# Side-chain replacements in a minibinder against a cupin type-2 domain-containing protein

Target, a cupin type-2 domain-containing protein: MEIFRAGARASAIGPADWFTGRVRVDPLFNPAAPERVQGAHVTFEPGARTAWHTHPLGQTLIVTFGRGRVQREGGPIEEIRPGDVVWIAPDERHWHGASPETGMSHIAIQEPLDGRTVTWLAPVTDAEYGA

Starting minibinder: SKVYSYAEKVRRMKAALEEYERTLDQRRLVRRMREAQGPGAPGFFRMLEELAEAGDEEKLLALIQLFFMVEVPSSELQIVLRRIQRKAAERRRR

Folding the sequences together gives this model.
């Protein structure tokens, strides 16, 4: 059993390759074979969001703070709030982030498949974000 | 530029990390990782280069951990990185 104490590890800043706006990523656990599951706590400033992307085995989001936005390709933008769980299907194109007015944080959980965790697509434009 | 297979990329990044354990040379670590990755993720490597220039090992290793979660998921790399992070934490506590 290992306990990773809150605040004991440095946060990573999300690169512009993957995000628009300011995003902080706090890894939650480090899997070792045969374990594959990955977890991170991700914090978005207002207006910040991911690029469009997919996960080969899907992704789960658990909202922990603030107000967020999520959208699957072809669907409406949905608001998400603390306690909400978003289950994103394998290979489903989507994005997520904070609302324009309020930051948001969530836990993200996913698994790699064949050496790939994410396929990044285009950045979400301001028009698509729905300002 | 050169695009390596996943297995070759993992081997080259593992070797770069193992060299880093001996040298603690952050700039060289980032250079070797960039060489192994090829042209992808240019914004990510720009941030790594900035952190290595600043000498901020803790933030550098945190950003590398994120890279290994997303771009090059491998239990081999996570094992080596975790060892490096433990040694770095031990150095800071002295």
């Amino acid at each position: 059993m290992e306990i990773f104490r809150a605040g004991a590890r440095a946060s990573a800043i999300g690169p512009a390759d993957w995000f628009t706006g300011r995003v902080r990523v706090d890894p939650l656990f480090n899997p070792a074979a045969p374990e594959r599951v990955q977890g991170a706590h991700v914090t978005f400033e207002p207006g910040a969001r991911t690029a469009w992307h997919t996960h080969p085995l899907g992704q789960t989001l658990i909202v922990t703070f603030g107000r967020g936005r999520v959208q699957r390709e072809g669907g409406p933008i949905e608001e998400i709030r603390p306690g909400d769980v978003v289950w994103i299907a394998p290979d489903e194109r989507h994005w997520h982030g904070a609302s324009p007015e309020t930051g948001m944080s969530h836990i993200a959980i996913q698994e790699p498949l064949d050496g790939r965790t994410v396929t990044w697509l285009a950045p979400v434009t301001d028009a698509e974000y729905g300002a | 530029s050169k695009v390596y297979s996943y297995a070759e990329k993992v081997r080259r990044m593992k070797a770069a990390l193992e060299e880093y354990e001996r040298t603690l040379d952050q700039r060289r670590l980032v250079r070797r990782m960039r060489e192994a990755q090829g042209p992808g993720a240019p914004g990510f490597f720009r941030m790594l280069e900035e952190l290595a220039e600043a000498g901020d090992e803790e933030k550098l290793l945190a950003l590398i951990q994120l890279f290994f979660m997303v771009e090059v998921p491998s239990s081999e790399l996570q094992i080596v990185l975790r060892r490096i992070q433990r040694k770095a934490a031990e150095r800071r506590r002295r």

Every structure and every effect on binding described here was computed, and none was measured in an experiment.

## Helix 4 beside target Trp18

The first mutant combined Leu63→Glu and Glu71→Arg in binder helix 4. Leu63 had only grazed target Ala12 and Ile13, while Glu71 had rested against target Trp18. The mutant was predicted to bind less tightly than the template, meaning the best design so far, here the starting one. It could not be placed reliably on the target, so neither replacement could be singled out as the cause.

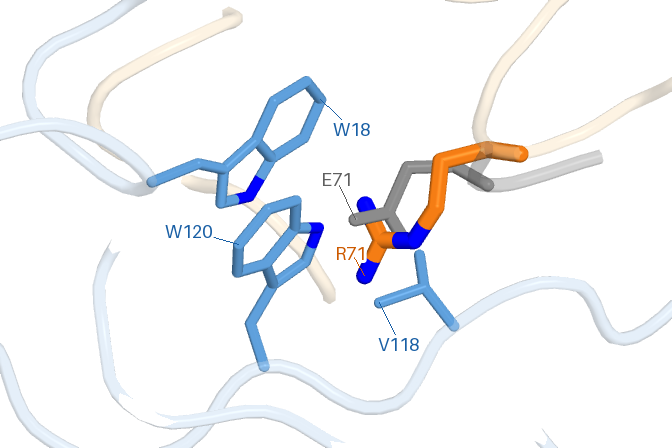
Glu71→Arg near target Trp18, Val118 and Trp120, with the old side chain in gray, the new one in orange and target residues in blue. Throughout, dashed lines are the polar contacts of just the one model drawn; the text counts only contacts that most of the models share.

## Helix 3 and the target loop from Ile13 to Trp18

Phe44→Leu changed a helix 3 residue that lay against target Pro15 and made a backbone hydrogen bond to target Asp17. The replacement was computed to be strongly affinity-enhancing, and this mutant became the template. Leu44 kept both interactions and also reached target Trp18. A smaller, branched side chain may have fitted this loop more easily than a rigid ring.

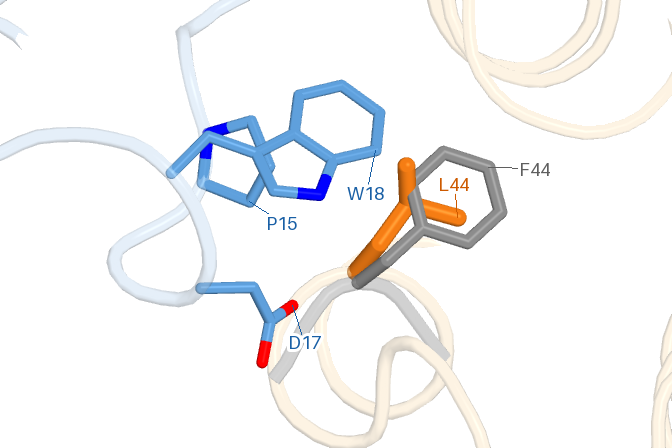
Phe44→Leu beside target Pro15, Asp17 and Trp18.

Further along helix 3, Leu51→Tyr replaced a residue with no consistent target contact. Against the template, predicted binding was stronger, and Tyr51 was carried forward. The tyrosine just brushed target Ile13. Its longer reach may have covered a little more nonpolar surface, although so light a contact hardly explained the gain.

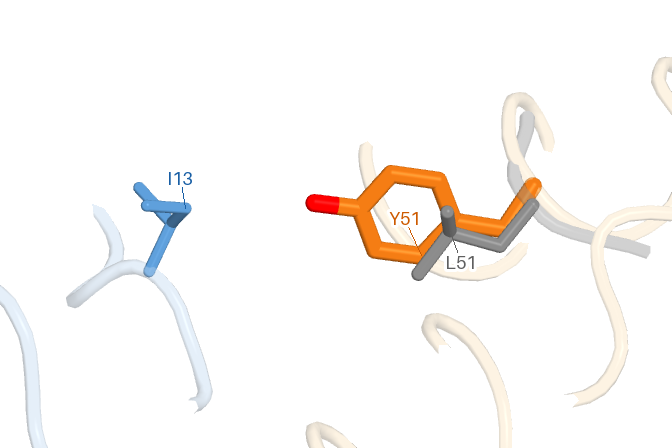
Leu51→Tyr beside target Ile13.

The next mutant paired Met47→Trp in helix 3 with Ala62→Glu in helix 4. Met47 had lain across target Ile13 and Pro15, and Ala62 against target Ala10 and Ala12. The modelled interface was plausibly far less stable, and the template was kept. No dependable pose emerged. Either a bulky indole in place of flexible methionine or a charge facing the target alanines could have been responsible.

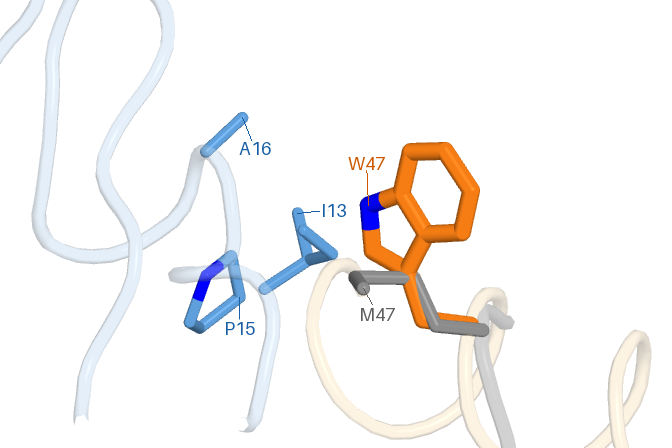
Met47→Trp, with the mutant laid onto the template's pose, near target Ile13, Pro15 and Ala16.

Pro42→Arg altered the start of helix 3, where the proline had made only glancing contact with target Asp17. This mutant was expected to bind less tightly than the template and was set aside. Arg42 made a backbone hydrogen bond to Asp17, so the contacts did not account for the loss. Proline often suits the first turn of a helix, and its rigidity may have been worth more than the added bond.

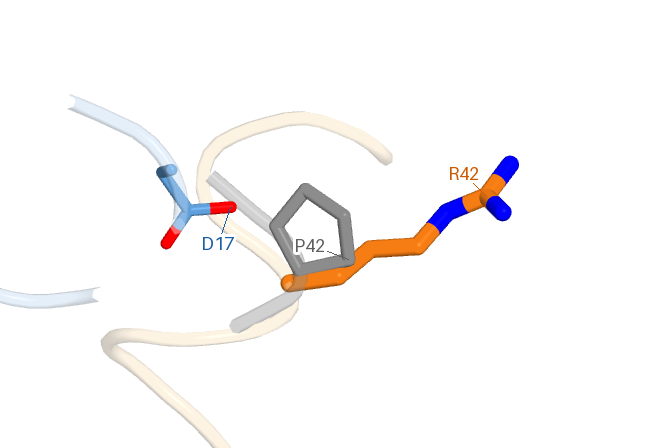
Pro42→Arg beside target Asp17.

Ala41→Leu, in the loop before helix 3, came with Gln65→Asn in helix 4. Ala41 had scarcely reached target Asp17, and Gln65 had leaned on target Pro27. The pair was predicted to enhance affinity, and both entered the template. Leu41 settled against target Asp17 and Trp18, while Asn65 only skimmed Pro27. Elsewhere, binder Glu71 gained a hydrogen bond to Trp18, binder Leu44 lost its contact with that ring, and binder Met69 lost its contact with Pro27. Leucine covering the tryptophan was a plausible source of the gain, but neither replacement was tested alone.

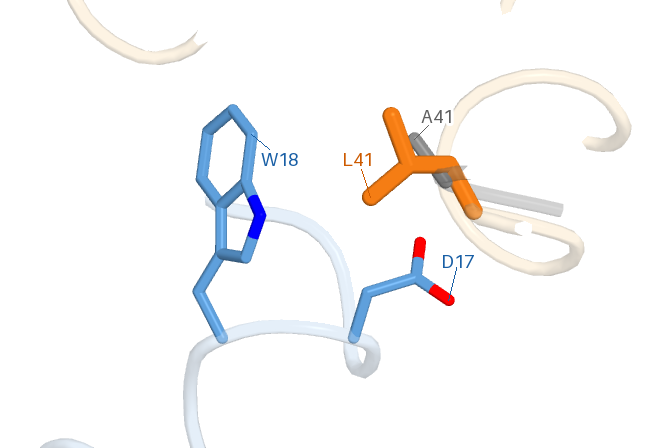
Ala41→Leu beside target Asp17 and Trp18.

## The patch around target Trp18, Val25 and Trp120

Leu44→Met was combined with Leu66→Tyr. Binder Leu44 had touched target Pro15 and made a backbone hydrogen bond to Asp17, while Leu66, in helix 4, had nestled among target Ala12, Trp18 and Val25. Relative to the template, computed binding was far weaker. Met44 kept its predecessor's contacts and added Trp18. Tyr66 met target Pro15, Trp18, Phe19 and Val25 but left Ala12, and binder Glu71 lost its hydrogen bond to Trp18. The ring may have crowded a space suited to leucine, though Met44 could have contributed. Touching more of the target did not mean fitting it better.

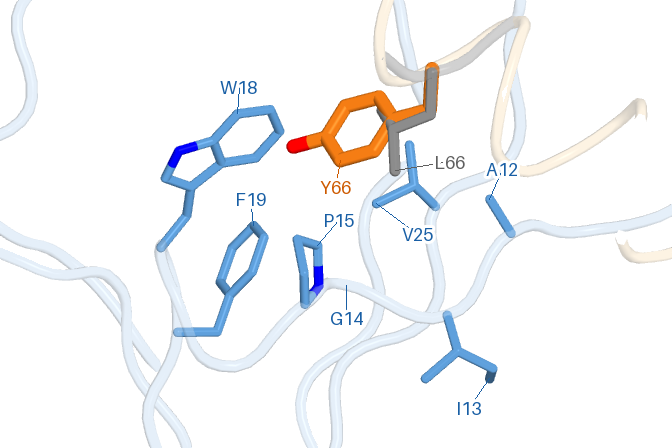
Leu66→Tyr among target Ala12, Pro15, Trp18, Phe19 and Val25.

Val70→Tyr in helix 4 was paired with Gln78→Arg in helix 5. Val70 had sat against target Trp18, Val118 and Trp120, and Gln78 against target Asn30. The modelled interface was plausibly about as stable as before, and neither replacement was kept. Tyr70 had the same partners as valine, while Arg78 touched target Asn30 and Pro31 and hydrogen-bonded to the Asn30 backbone. Both changes may have been tolerated, or their effects may have cancelled.

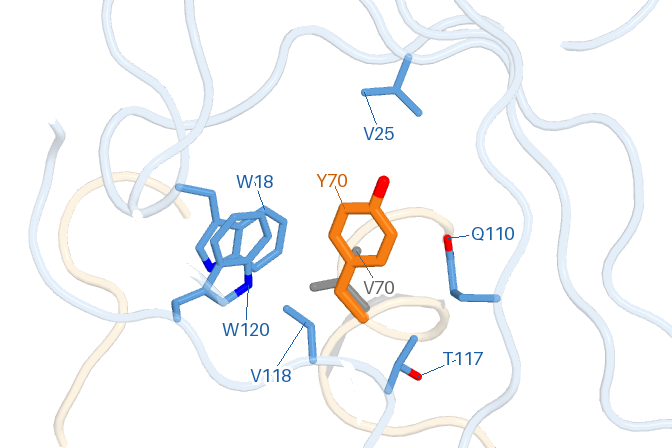
Val70→Tyr among target Trp18, Val25, Val118 and Trp120.

Glu71→Thr replaced a binder residue that lay against target Trp18 and hydrogen-bonded to both Trp18 and Trp120. The mutant was predicted to bind about as tightly as the template, which stayed in place. Thr71 made neither bond and only grazed target Trp18 and Gly115. The bonds apparently gave little net benefit, as can happen when water is an equally good partner for polar groups.

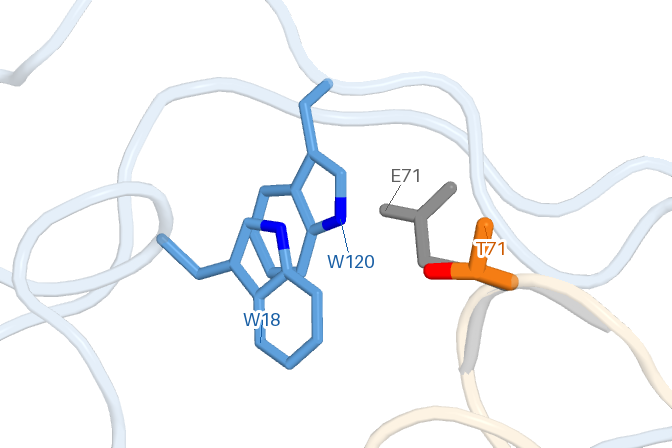
Glu71→Thr beside target Trp18 and Trp120.

Met47→Phe and Val70→Leu together changed the binder residue covering target Ile13 and Pro15 and the one facing target Trp18, Val118 and Trp120. The combination was computed to be severely affinity-reducing, and it gave no trustworthy pose. Position 70 had accepted tyrosine in another pairing, whereas both mutants with a ring at position 47 fared badly. That cast suspicion on Phe47, without clearing the differently shaped Leu70.

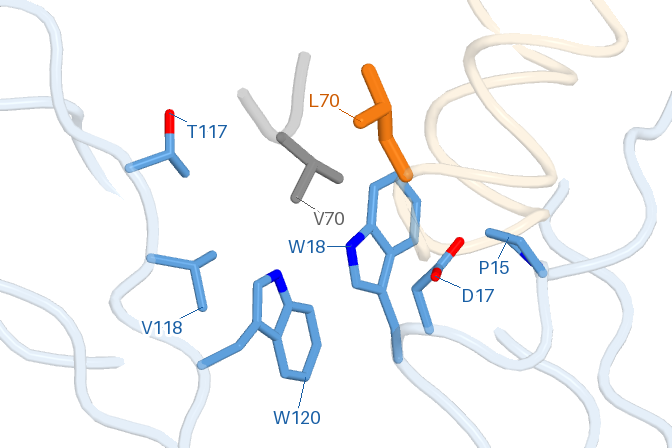
Val70→Leu, with the mutant laid onto the template's pose, near target Trp18, Val118 and Trp120.

Glu71→Pro returned to the glutamate at the end of helix 4 that bonded to target Trp18 and Trp120. Compared with the template, predicted binding was much weaker. Pro71 still touched Trp18, and binder Leu44 regained that contact, but binder Val70 came away from Trp120. Since threonine had given up the same hydrogen bonds harmlessly, the likelier cause was the backbone. Proline lacks an amide hydrogen and may have distorted the turn that positioned Val70.

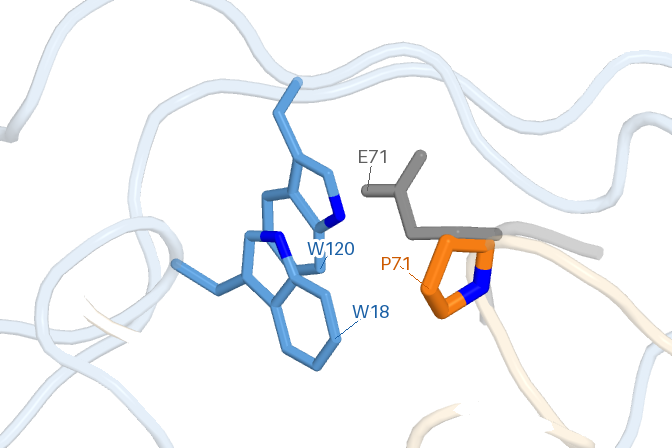
Glu71→Pro beside target Trp18 and Trp120.

Leu66→Trp was a single replacement of the binder leucine seated among target Ala12, Trp18 and Val25. In the model, the resulting interface was plausibly much less stable. Trp66 retained Trp18 and Val25 but lost Ala12, just as Tyr66 had. This supported the inference that the site had room for leucine but not for a large aromatic ring.

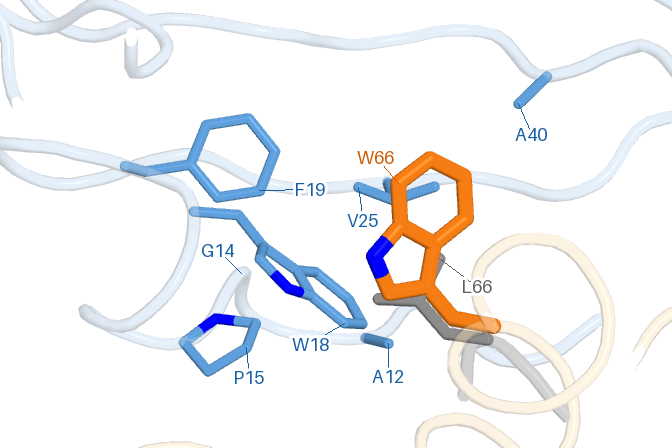
Leu66→Trp among target Ala12, Pro15, Trp18, Phe19 and Val25.

Glu71→Asp kept the charge but shortened the binder residue that bonded to target Trp18 and Trp120. This mutant was expected to hold the target about as tightly as the template and was not adopted. Like threonine, Asp71 lost the bonds and merely brushed target Trp18 and Gly115, again suggesting that backbone shape mattered more here than those bonds.

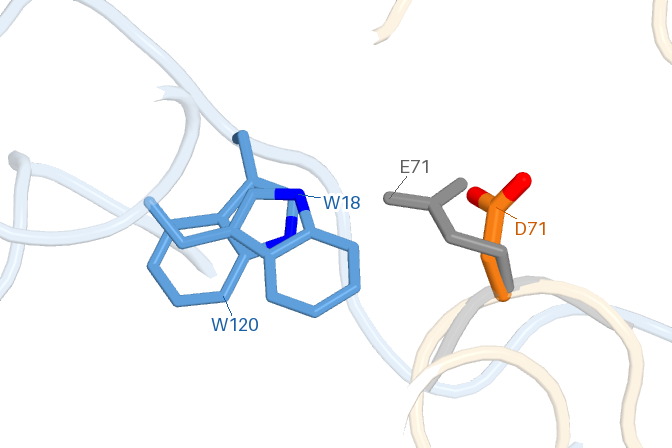
Glu71→Asp beside target Trp18 and Trp120.

## Helix 5 and the target loop from Pro31 to Ala33

Ser75→Phe replaced a small helix 5 residue that touched target Ala32 and hydrogen-bonded to the backbone of Ala33. The change was predicted to reduce affinity. Phe75 lay against both alanines without the bond. Binder Arg82 gained a contact with target Asn30 as Gln78 lost its own, and binder Glu71 no longer bonded to target Trp18. The ring probably both removed a useful polar contact and nudged the helix.

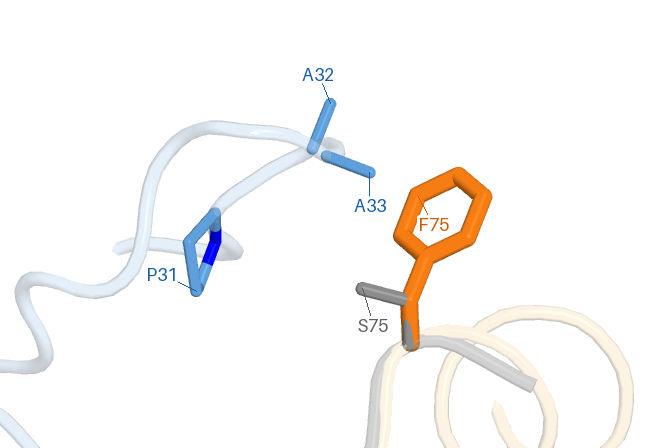
Ser75→Phe beside target Pro31, Ala32 and Ala33.

## Around target Asp17 and Trp18

Phe67→Ile altered a helix 4 residue that had only slight contact with target Trp18. Computed binding was weaker than the template's. Ile67 made no lasting target contact, binder Met69 shifted its packing from target Gln38 to Pro27, and binder Leu44 picked up Trp18. Phe67 may therefore have acted indirectly, supporting the binder residues that did meet the target.

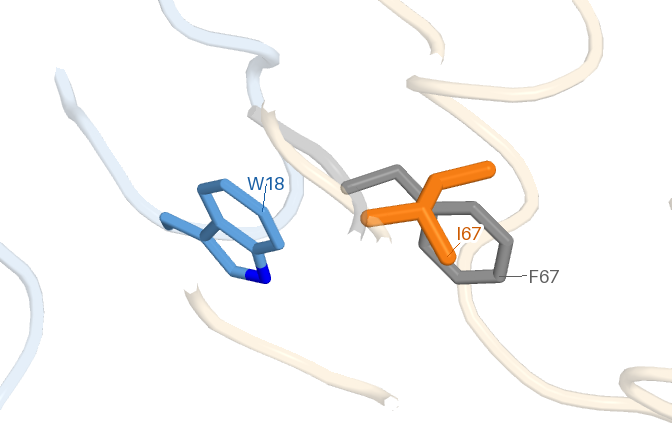
Phe67→Ile near target Trp18.

Leu41→Glu changed the binder loop residue resting on target Asp17 and Trp18. The predicted interface was plausibly less stable. Glu41 kept both partners. Binder Leu44 gained contact with Trp18 and binder Ala62 with target Ala12, while Glu71 lost its bond to Trp18. A carboxylate was probably repelled by Asp17 and made a poorer cover for the indole.

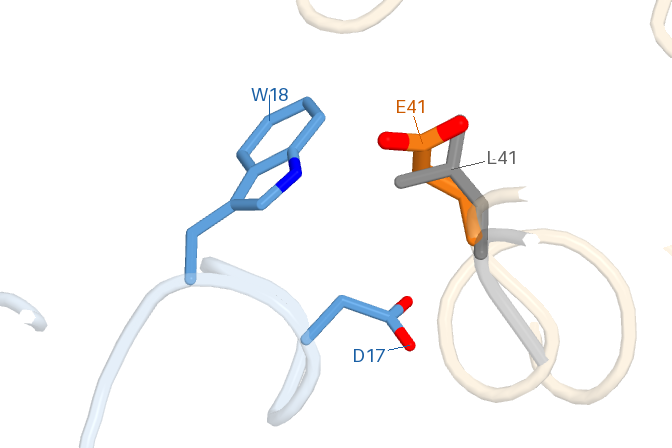
Leu41→Glu beside target Asp17 and Trp18.

Tyr6→Thr in helix 1 accompanied Leu44→His. Binder Tyr6 had lain on target Gly115, and Leu44 on target Pro15, with its backbone bond to Asp17. The mutant was predicted to bind far less tightly than the template. Thr6 hardly reached Gly115. His44 touched Pro15, Asp17 and Trp18 and added a hydrogen bond to Asp17, but binder Leu41 lost Trp18. A polar ring in a nonpolar cluster, the loss of tyrosine's reach, or both could have explained the drop.

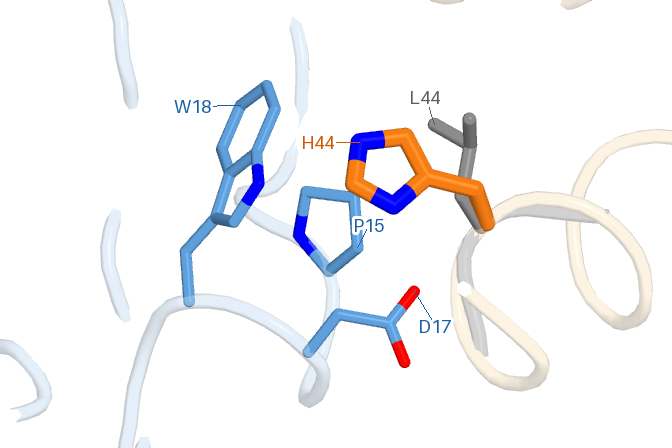
Leu44→His beside target Pro15, Asp17 and Trp18.

Leu41→Val shortened the binder side chain lying against target Asp17 and Trp18. It was computed to be roughly affinity-neutral, and the template kept leucine. Val41 held both contacts, and binder Leu44 again reached Trp18. Taken with the glutamate result, this suggested that nonpolar character mattered more than exact size at position 41.

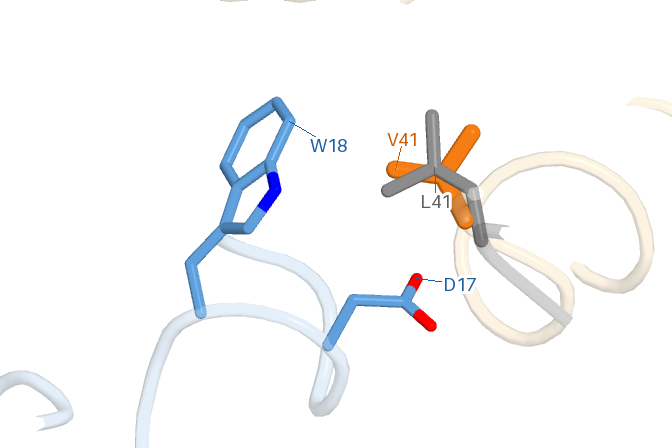
Leu41→Val beside target Asp17 and Trp18.

## The whole interface

The best design overall carried Ala41→Leu, Phe44→Leu, Leu51→Tyr and Gln65→Asn. It was predicted to bind far better than the starting design, with a confidently modelled interface.

Its sequence: SKVYSYAEKVRRMKAALEEYERTLDQRRLVRRMREAQGPGLPGLFRMLEEYAEAGDEEKLLALINLFFMVEVPSSELQIVLRRIQRKAAERRRR

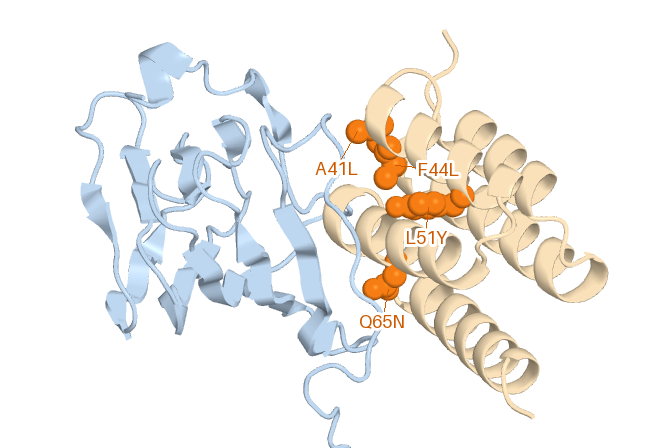
The whole final complex, with the target in pale blue, the binder in pale orange and the side chains that differ from the start as orange spheres.

The predictions favored a binder that surrounded target Pro15 and Trp18 with moderately sized nonpolar side chains: leucine or valine at binder position 41, leucine at 44, and leucine at 66, which also reached target Ala12 and Val25. Met47 covered target Ile13 and Pro15, and Val70 met target Trp18, Val118 and Trp120, although neither was varied alone. Aromatic rings were preferred at binder positions 51 and 67, where direct contact was light, and hydrogen-bonding serine over phenylalanine at 75. Backbone hydrogen bonds tied binder Gly43 and Leu44 to target Asp17, and binder Met69 to target Gln38 and Thr117. Position 71 accepted glutamate, aspartate or threonine.

The predictions disfavored large rings at binder position 66, a negative charge at 41, arginine in place of Pro42 and proline at 71. Rings at 47, glutamate at 62 or 63, arginine at 71, threonine at 6, and histidine or methionine at 44 also called for caution, though that evidence came only from paired replacements. Throughout, modelled binding appeared to depend more on well-fitted side chains and undisturbed helices than on extra contacts.